Antibody Fv variants against Cas2

The target is the bacterial CRISPR-associated endoribonuclease Cas2: MWVFVMFDLPVGTKKERKMATTFRNDLLDLGFEMSQFSVYQKYCPSTEKAEAVGDQIQLRLPPGGKVDILTVTDRQFGNMRRFYAQKVSEENDGRPKQLQLF

The starting Fv is: VH: QVQLVQSGAEVKKPGASVKVSCKASGYDFADYIMNWVRQAPGQGLEWMGWINIGRGYTNYAQKVQGRVTMTADTSTSTAYMDLRSLRSDDTAVYYCARLDLYSDHLGMDVWGQGTTVTVSS VL: DIVMTQTPLSLSVTPGQPASISCKSSQSLVEDNGDSDLYWYLQKPGQPPQLLIYKASNRFSGVPDRFSGSGSGTDFTLKISRVEAEDVGIYYCMQLLQISFTFGQGTKVEIK

Co-folded model of the target and the binder:
Amino acid sequence: MWVFVMFDLPVGTKKERKMATTFRNDLLDLGFEMSQFSVYQKYCPSTEKAEAVGDQIQLRLPPGGKVDILTVTDRQFGNMRRFYAQKVSEENDGRPKQLQLF
Amino acid sequence: QVQLVQSGAEVKKPGASVKVSCKASGYDFADYIMNWVRQAPGQGLEWMGWINIGRGYTNYAQKVQGRVTMTADTSTSTAYMDLRSLRSDDTAVYYCARLDLYSDHLGMDVWGQGTTVTVSS
Amino acid sequence: DIVMTQTPLSLSVTPGQPASISCKSSQSLVEDNGDSDLYWYLQKPGQPPQLLIYKASNRFSGVPDRFSGSGSGTDFTLKISRVEAEDVGIYYCMQLLQISFTFGQGTKVEIK
Repeated sequence: MWVFVMFDLPVGTKKERKMATTFRNDLLDLGFEMSQFSVYQKYCPSTEKAEAVGDQIQLRLPPGGKVDILTVTDRQFGNMRRFYAQKVSEENDGRPKQLQLF
Repeated sequence: QVQLVQSGAEVKKPGASVKVSCKASGYDFADYIMNWVRQAPGQGLEWMGWINIGRGYTNYAQKVQGRVTMTADTSTSTAYMDLRSLRSDDTAVYYCARLDLYSDHLGMDVWGQGTTVTVSS
Repeated sequence: DIVMTQTPLSLSVTPGQPASISCKSSQSLVEDNGDSDLYWYLQKPGQPPQLLIYKASNRFSGVPDRFSGSGSGTDFTLKISRVEAEDVGIYYCMQLLQISFTFGQGTKVEIK
């Protein structure tokens, strides 16, 4: 199973920025990896492990903002549609495609 | 100068309720989790639950689930534990203990002095 | 809930001698980062508990270096290299892996 943590935390004050940084570090310590800004993911081999990880996040919630936890199956994760913008480089054939994006 | 000061001893009859207070000073009250831990006479420590004060979320031990309510008043920096439908085996010393969310230890580093609750007929 | 089992439940020690307390958990306390969510507390006579050791092996601020914690997974040990009169009390292990915390039964340490 895959656990996603998605959040929007206040960062307007020095205290709020420290709390947001601490929460991100807590997710890394719990074995999450960053998928994209404010979106973290972790593979869990069982429902029990996924629930335990969710419980540890609940314990560590900062006092403000919004935090969402979503658990998906391996099949749902594998079916994720991903769209990347690619850098254009001279070693990469992207220059003609880049010119076509006008 | 971080401290937790609890309310005084209580004597109750079976079936009554008790509300223990825990007043915090010397730190940012809403940034911590408050735990409640009890100790029956001659017995070990028993965790009862915690409240995430900044969020208002609670988690209770299964043994007291349905009989306990933990609350906090951030304007007075005071945590409360309300235990209902008291039984003689609820006779104990009740402690509040803070848990630091922003240190790497995550331990119960500051404890109140304890509140003795006696339940007798 | 995770069950925490301490042995011995009582220990009588000559001053200056070492003491060793075992704590076993019913399931692994290891987080993915390798930390073990195992804590040690001391309750001196007539006092509330105080934190001694966090995450199995780290001494809390102000704790003398004669206290050491070790172990990982399910088996943990607290050692006192030279027991002093001020070390008398009841020692508890606690797990913090789940959001429902649990203590061991306690180990009473006395001076002979």

The site centres on a Cas2 helix bearing D55, Q56, L59 and R60, and the following loop from L61 to G65. It extends to K15, M19, T22, D29 and K42. Binder residues are marked VH or VL, unmarked residues belong to Cas2, and numbering is sequential along each chain. All structures and effects on binding here are a model's predictions, and none has been measured.

Problem: With the starting design as the running best, what does VL D32S in CDR-L1 do?

Solution: The predicted effect is neutral, and the running best stays. The aspartate forms a salt bridge with K42, while serine only grazes D29, L30, G31 and K42. That bridge appears dispensable here.

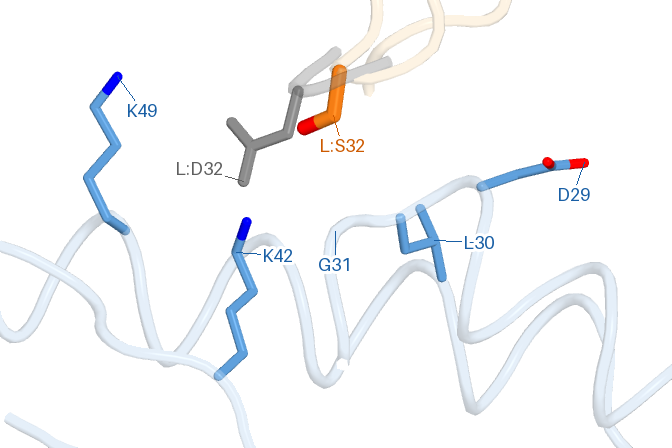
VL D32S near D29, L30, G31 and K42, with the old side chain gray, the new one orange and target residues blue. Dashes in these pictures mark polar contacts in a single prediction; the description keeps to bonds found in a majority of the models.

Problem: How does VH A30R + VH L106F, in CDR-H1 and CDR-H3, fare?

Solution: The pair is predicted to destabilize the complex and is dropped. The original alanine lightly touches P63, and the leucine R60. Added bulk may fit poorly, but the variant cannot be placed reliably, and neither substitution can be blamed alone.

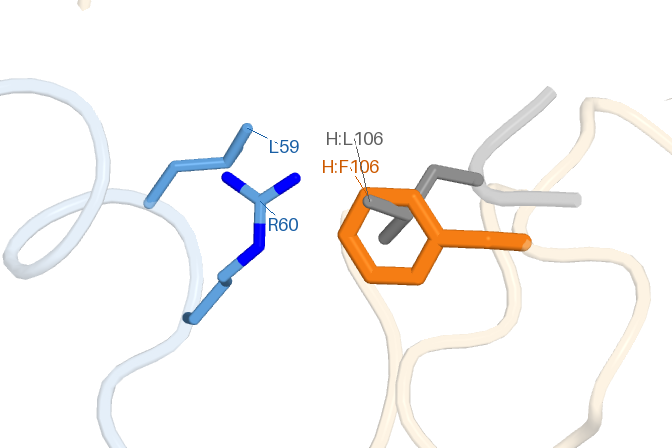
VH L106F beside L59 and R60.

Problem: What follows from VH R55Q in CDR-H2?

Solution: This variant is less likely to bind, by the model. Arginine hydrogen-bonds to the backbone of P62, G64 and G65. Glutamine yields no trustworthy structure, but is presumably too short to do the same. Arginine stays.

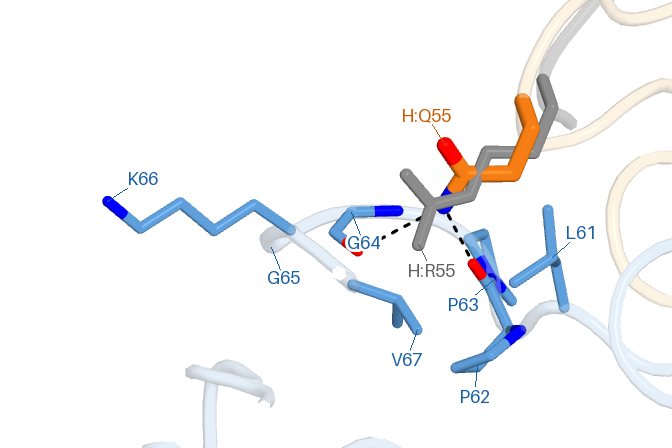
VH R55Q with the target stretch from L61 to V67.

Problem: Does VL Q98M in CDR-L3 make a difference?

Solution: Predicted binding is about the same, so it is not kept. Both side chains merely brush Q56. Elsewhere, the salt bridge from VL E31 to R60 disappears without evident cost.

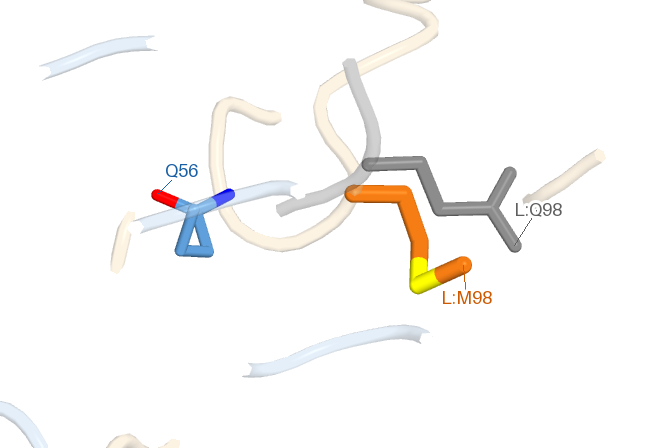
VL Q98M next to Q56.

Problem: What happens with VH R55M?

Solution: The predicted effect is negative, and the running best stands. Methionine is long and flexible, but its side chain cannot donate arginine's hydrogen bonds to the loop. With no dependable structure, that explanation remains an inference.

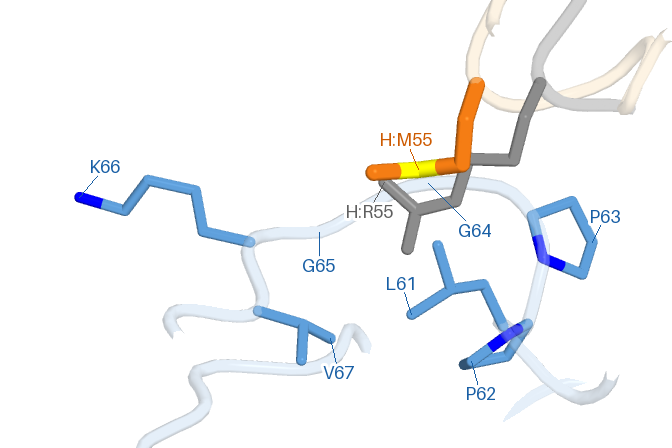
VH R55M alongside P62, G64 and G65.

Problem: How does VH R55L compare with the running best?

Solution: It is predicted to destabilize the complex and is set aside. Its placement is uncertain, but leucine's branched hydrocarbon has nothing polar to offer the backbone of P62, G64 and G65.

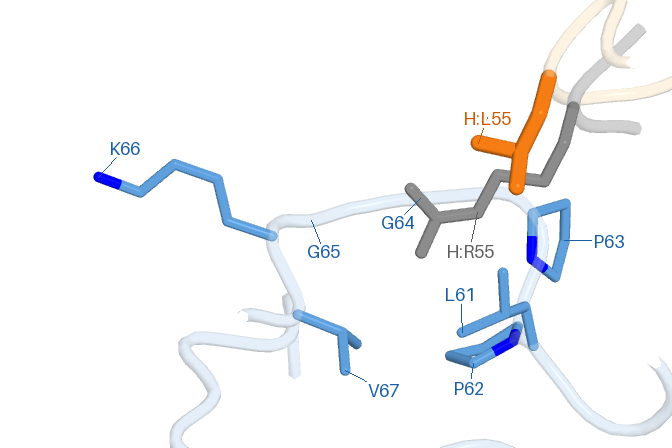
VH R55L and the loop from L61 to G65.

Problem: What is the effect of VH Y102Q in CDR-H3?

Solution: By the model, binding becomes less likely, so tyrosine stays at this step. Its ring rests against M19 and T22, whereas the glutamine variant finds no convincing position. In this background, the ring's packing seems to matter.

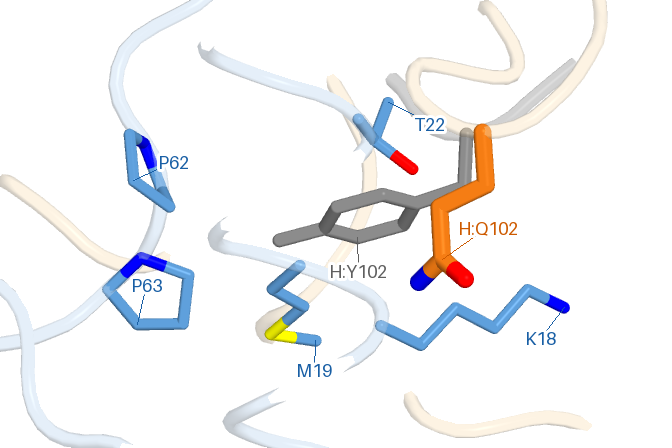
VH Y102Q near M19, T22, P62 and P63.

Problem: What does VL N33D in CDR-L1 do?

Solution: Its predicted effect is negative, and it is discarded. Asparagine lies against D29 and hydrogen-bonds to its backbone. The new contacts are uncertain, but aspartate lacks the amide donor and might be repelled by D29.

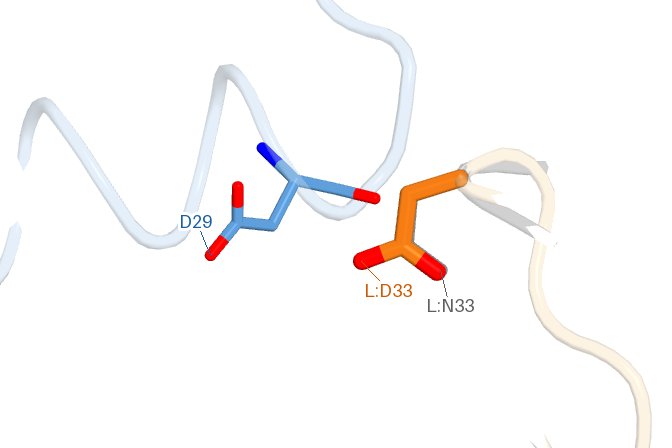
VL N33D beside D29.

Problem: How does a small polar residue fare in VH R55S?

Solution: The model finds this variant less likely to bind and cannot position it reliably. Serine's hydroxyl probably cannot span the distance to the loop backbone as arginine does. The starting design remains the running best.

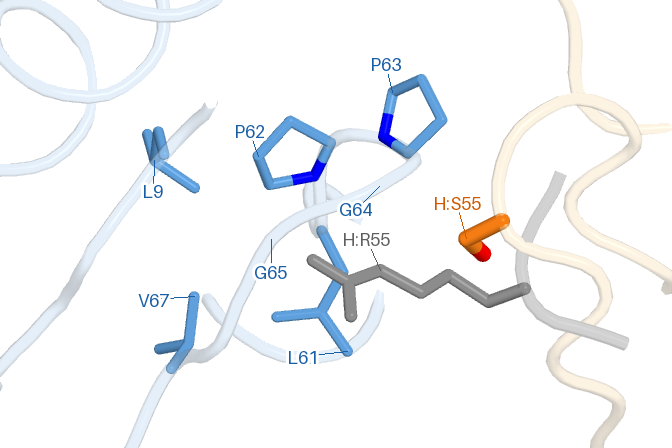
VH R55S with L9, V67 and the loop from L61 to G65.

Problem: What comes of VL L97F in CDR-L3?

Solution: Predicted stability is essentially unchanged, and leucine is retained. Both residues hydrogen-bond to Q56 through their own backbone, which may explain why the side chain matters little.

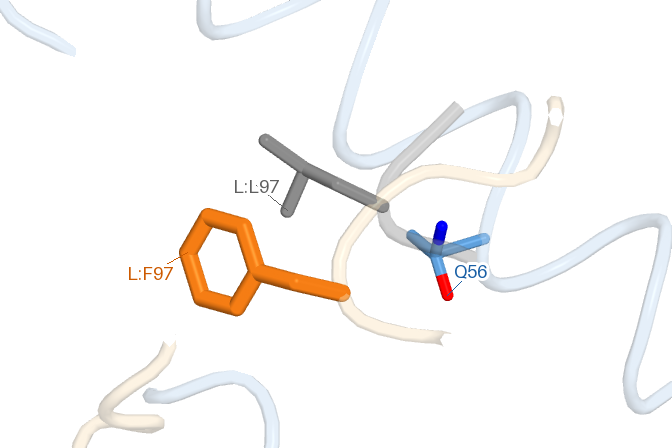
VL L97F next to Q56.

Problem: What about VL Q98R, one position along?

Solution: It is predicted to stabilize the complex greatly and becomes the running best. Where glutamine only skims Q56, arginine lies along E51, A52 and D55 and forms a salt bridge with D55. Since methionine changes little here, positive charge against this acidic patch probably matters more than length alone.

Other contacts shift too. VH W50 gains packing with Q58, and VL L97 with A52, while VL K55 comes near the like-charged R60. Packing of VH Y57 with L61 and of VL N33 with D29 is lost, as is the bridge from VL E31 to R60.

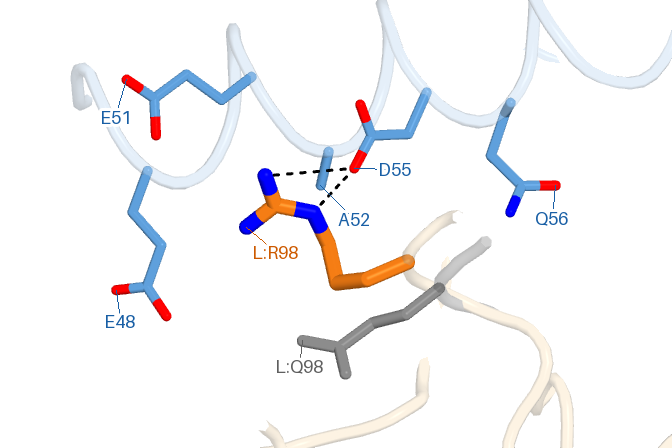
VL Q98R with E48, E51, A52, D55 and Q56.

Problem: On that background, what does VL D37Y in CDR-L1 do?

Solution: The predicted effect is positive, and it is carried forward. Aspartate scarcely reaches Q56, but tyrosine packs against it and hydrogen-bonds to Q56 and R60. A ring with a polar tip seems to suit these long polar side chains. VL I99 also gains contact with Q58.

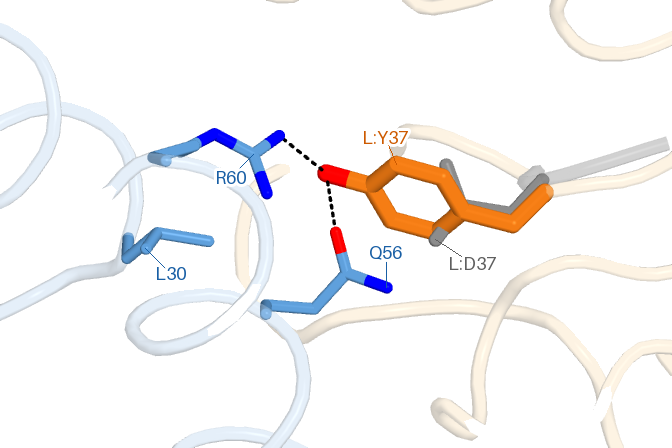
VL D37Y near L30, Q56 and R60.

Problem: How does VH L101P in CDR-H3 fare?

Solution: The design is more likely to bind, by the model, and proline joins the running best. In this background both residues only graze L59 and R60, so direct contacts do not explain the gain.

Proline may instead reshape the loop: VH L99 now meets L59, and VH Y102 packs against L61 and hydrogen-bonds to its backbone. Meanwhile, VH D31 loses its packing with M19, VH W50 its packing with L59, and VL Y37 its hydrogen bond to Q56.

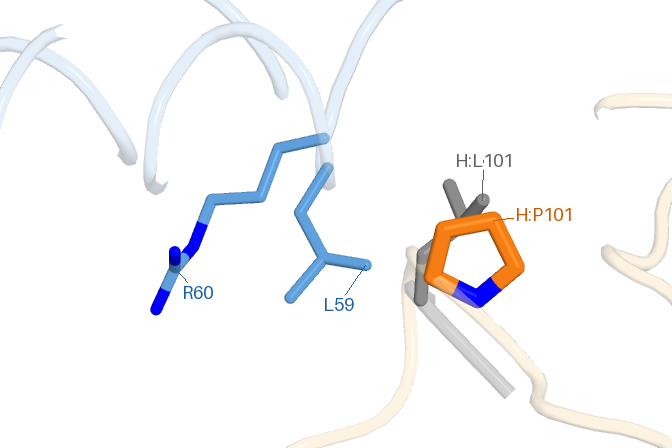
VH L101P beside L59 and R60.

Problem: What results from VH Y102Q + VL E31F, in CDR-H3 and CDR-L1?

Solution: Together they are predicted to stabilize the complex, and both are kept. VL E31, by now bridged to K42, gives way to a ring nestled against L30, V53 and Q56. VH Q102 keeps contact with M19 but gives up tyrosine's contacts with L61, P62 and P63, including the backbone hydrogen bond.

Elsewhere, VH D31 regains M19, VH N59 hydrogen-bonds to Q58 and VH P101 settles against R60. VH L99 and VH L106 lose their packing with L59, and VL D32 loses a bridge to K49. Hydrophobic burial of phenylalanine may drive the gain, but neither substitution is isolated in this background.

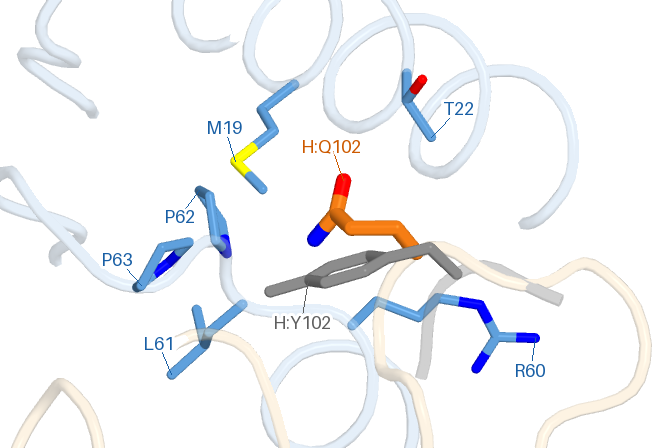
VH Y102Q with M19, T22 and the stretch from R60 to P63.

Problem: What does VH D31W + VH Q102V, in CDR-H1 and CDR-H3, do?

Solution: The predicted effect is negative, so neither is kept. Tryptophan covers K15, M19 and P63, whereas aspartate touches M19 and forms a salt bridge with K15. Valine adds T22 to glutamine's contact with M19, and VH L106 loses its packing with R60. The lost bridge may outweigh the added packing, though the two substitutions' effects cannot be separated.

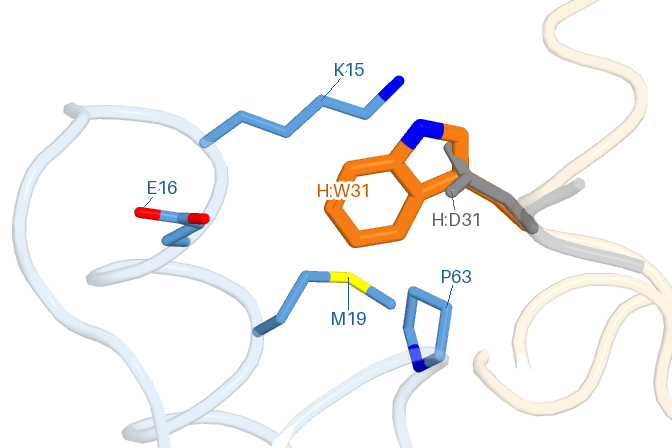
VH D31W near K15, E16, M19 and P63.

The overall best is VH L101P + VH Y102Q + VL E31F + VL D37Y + VL Q98R. By the model, it has a confidently placed interface and is far more likely to bind than the start.

Its sequence is: VH: QVQLVQSGAEVKKPGASVKVSCKASGYDFADYIMNWVRQAPGQGLEWMGWINIGRGYTNYAQKVQGRVTMTADTSTSTAYMDLRSLRSDDTAVYYCARLDPQSDHLGMDVWGQGTTVTVSS VL: DIVMTQTPLSLSVTPGQPASISCKSSQSLVFDNGDSYLYWYLQKPGQPPQLLIYKASNRFSGVPDRFSGSGSGTDFTLKISRVEAEDVGIYYCMQLLRISFTFGQGTKVEIK

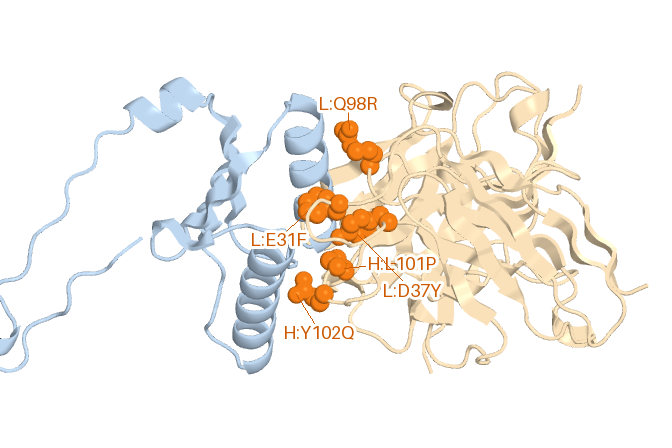
The whole final complex, with Cas2 pale blue, the binder pale orange and side chains that differ from the start as orange spheres.

The predictions favor an arginine at each end of the central helix: VL R98 pairing with E51 and D55, and VH R55 bonding to the loop backbone. They favor aromatic rings around Q56, namely VL Y37 and, judged only alongside VH Q102, VL F31. Proline suits VH 101. In the best model, hydrophobic VH I33, VL L96, VL I99 and VL F101 surround L59, acidic VH D28 and VH D31 meet K15, and the CDR-L3 backbone bonds to D55 and Q56.

They argue against replacing VH R55, putting an acid at VL 33 beside D29, or making VH Y102Q alone in the starting design. They also disfavor VH A30R + VH L106F, and VH D31W + VH Q102V, which trades a salt bridge to K15 for hydrophobic packing.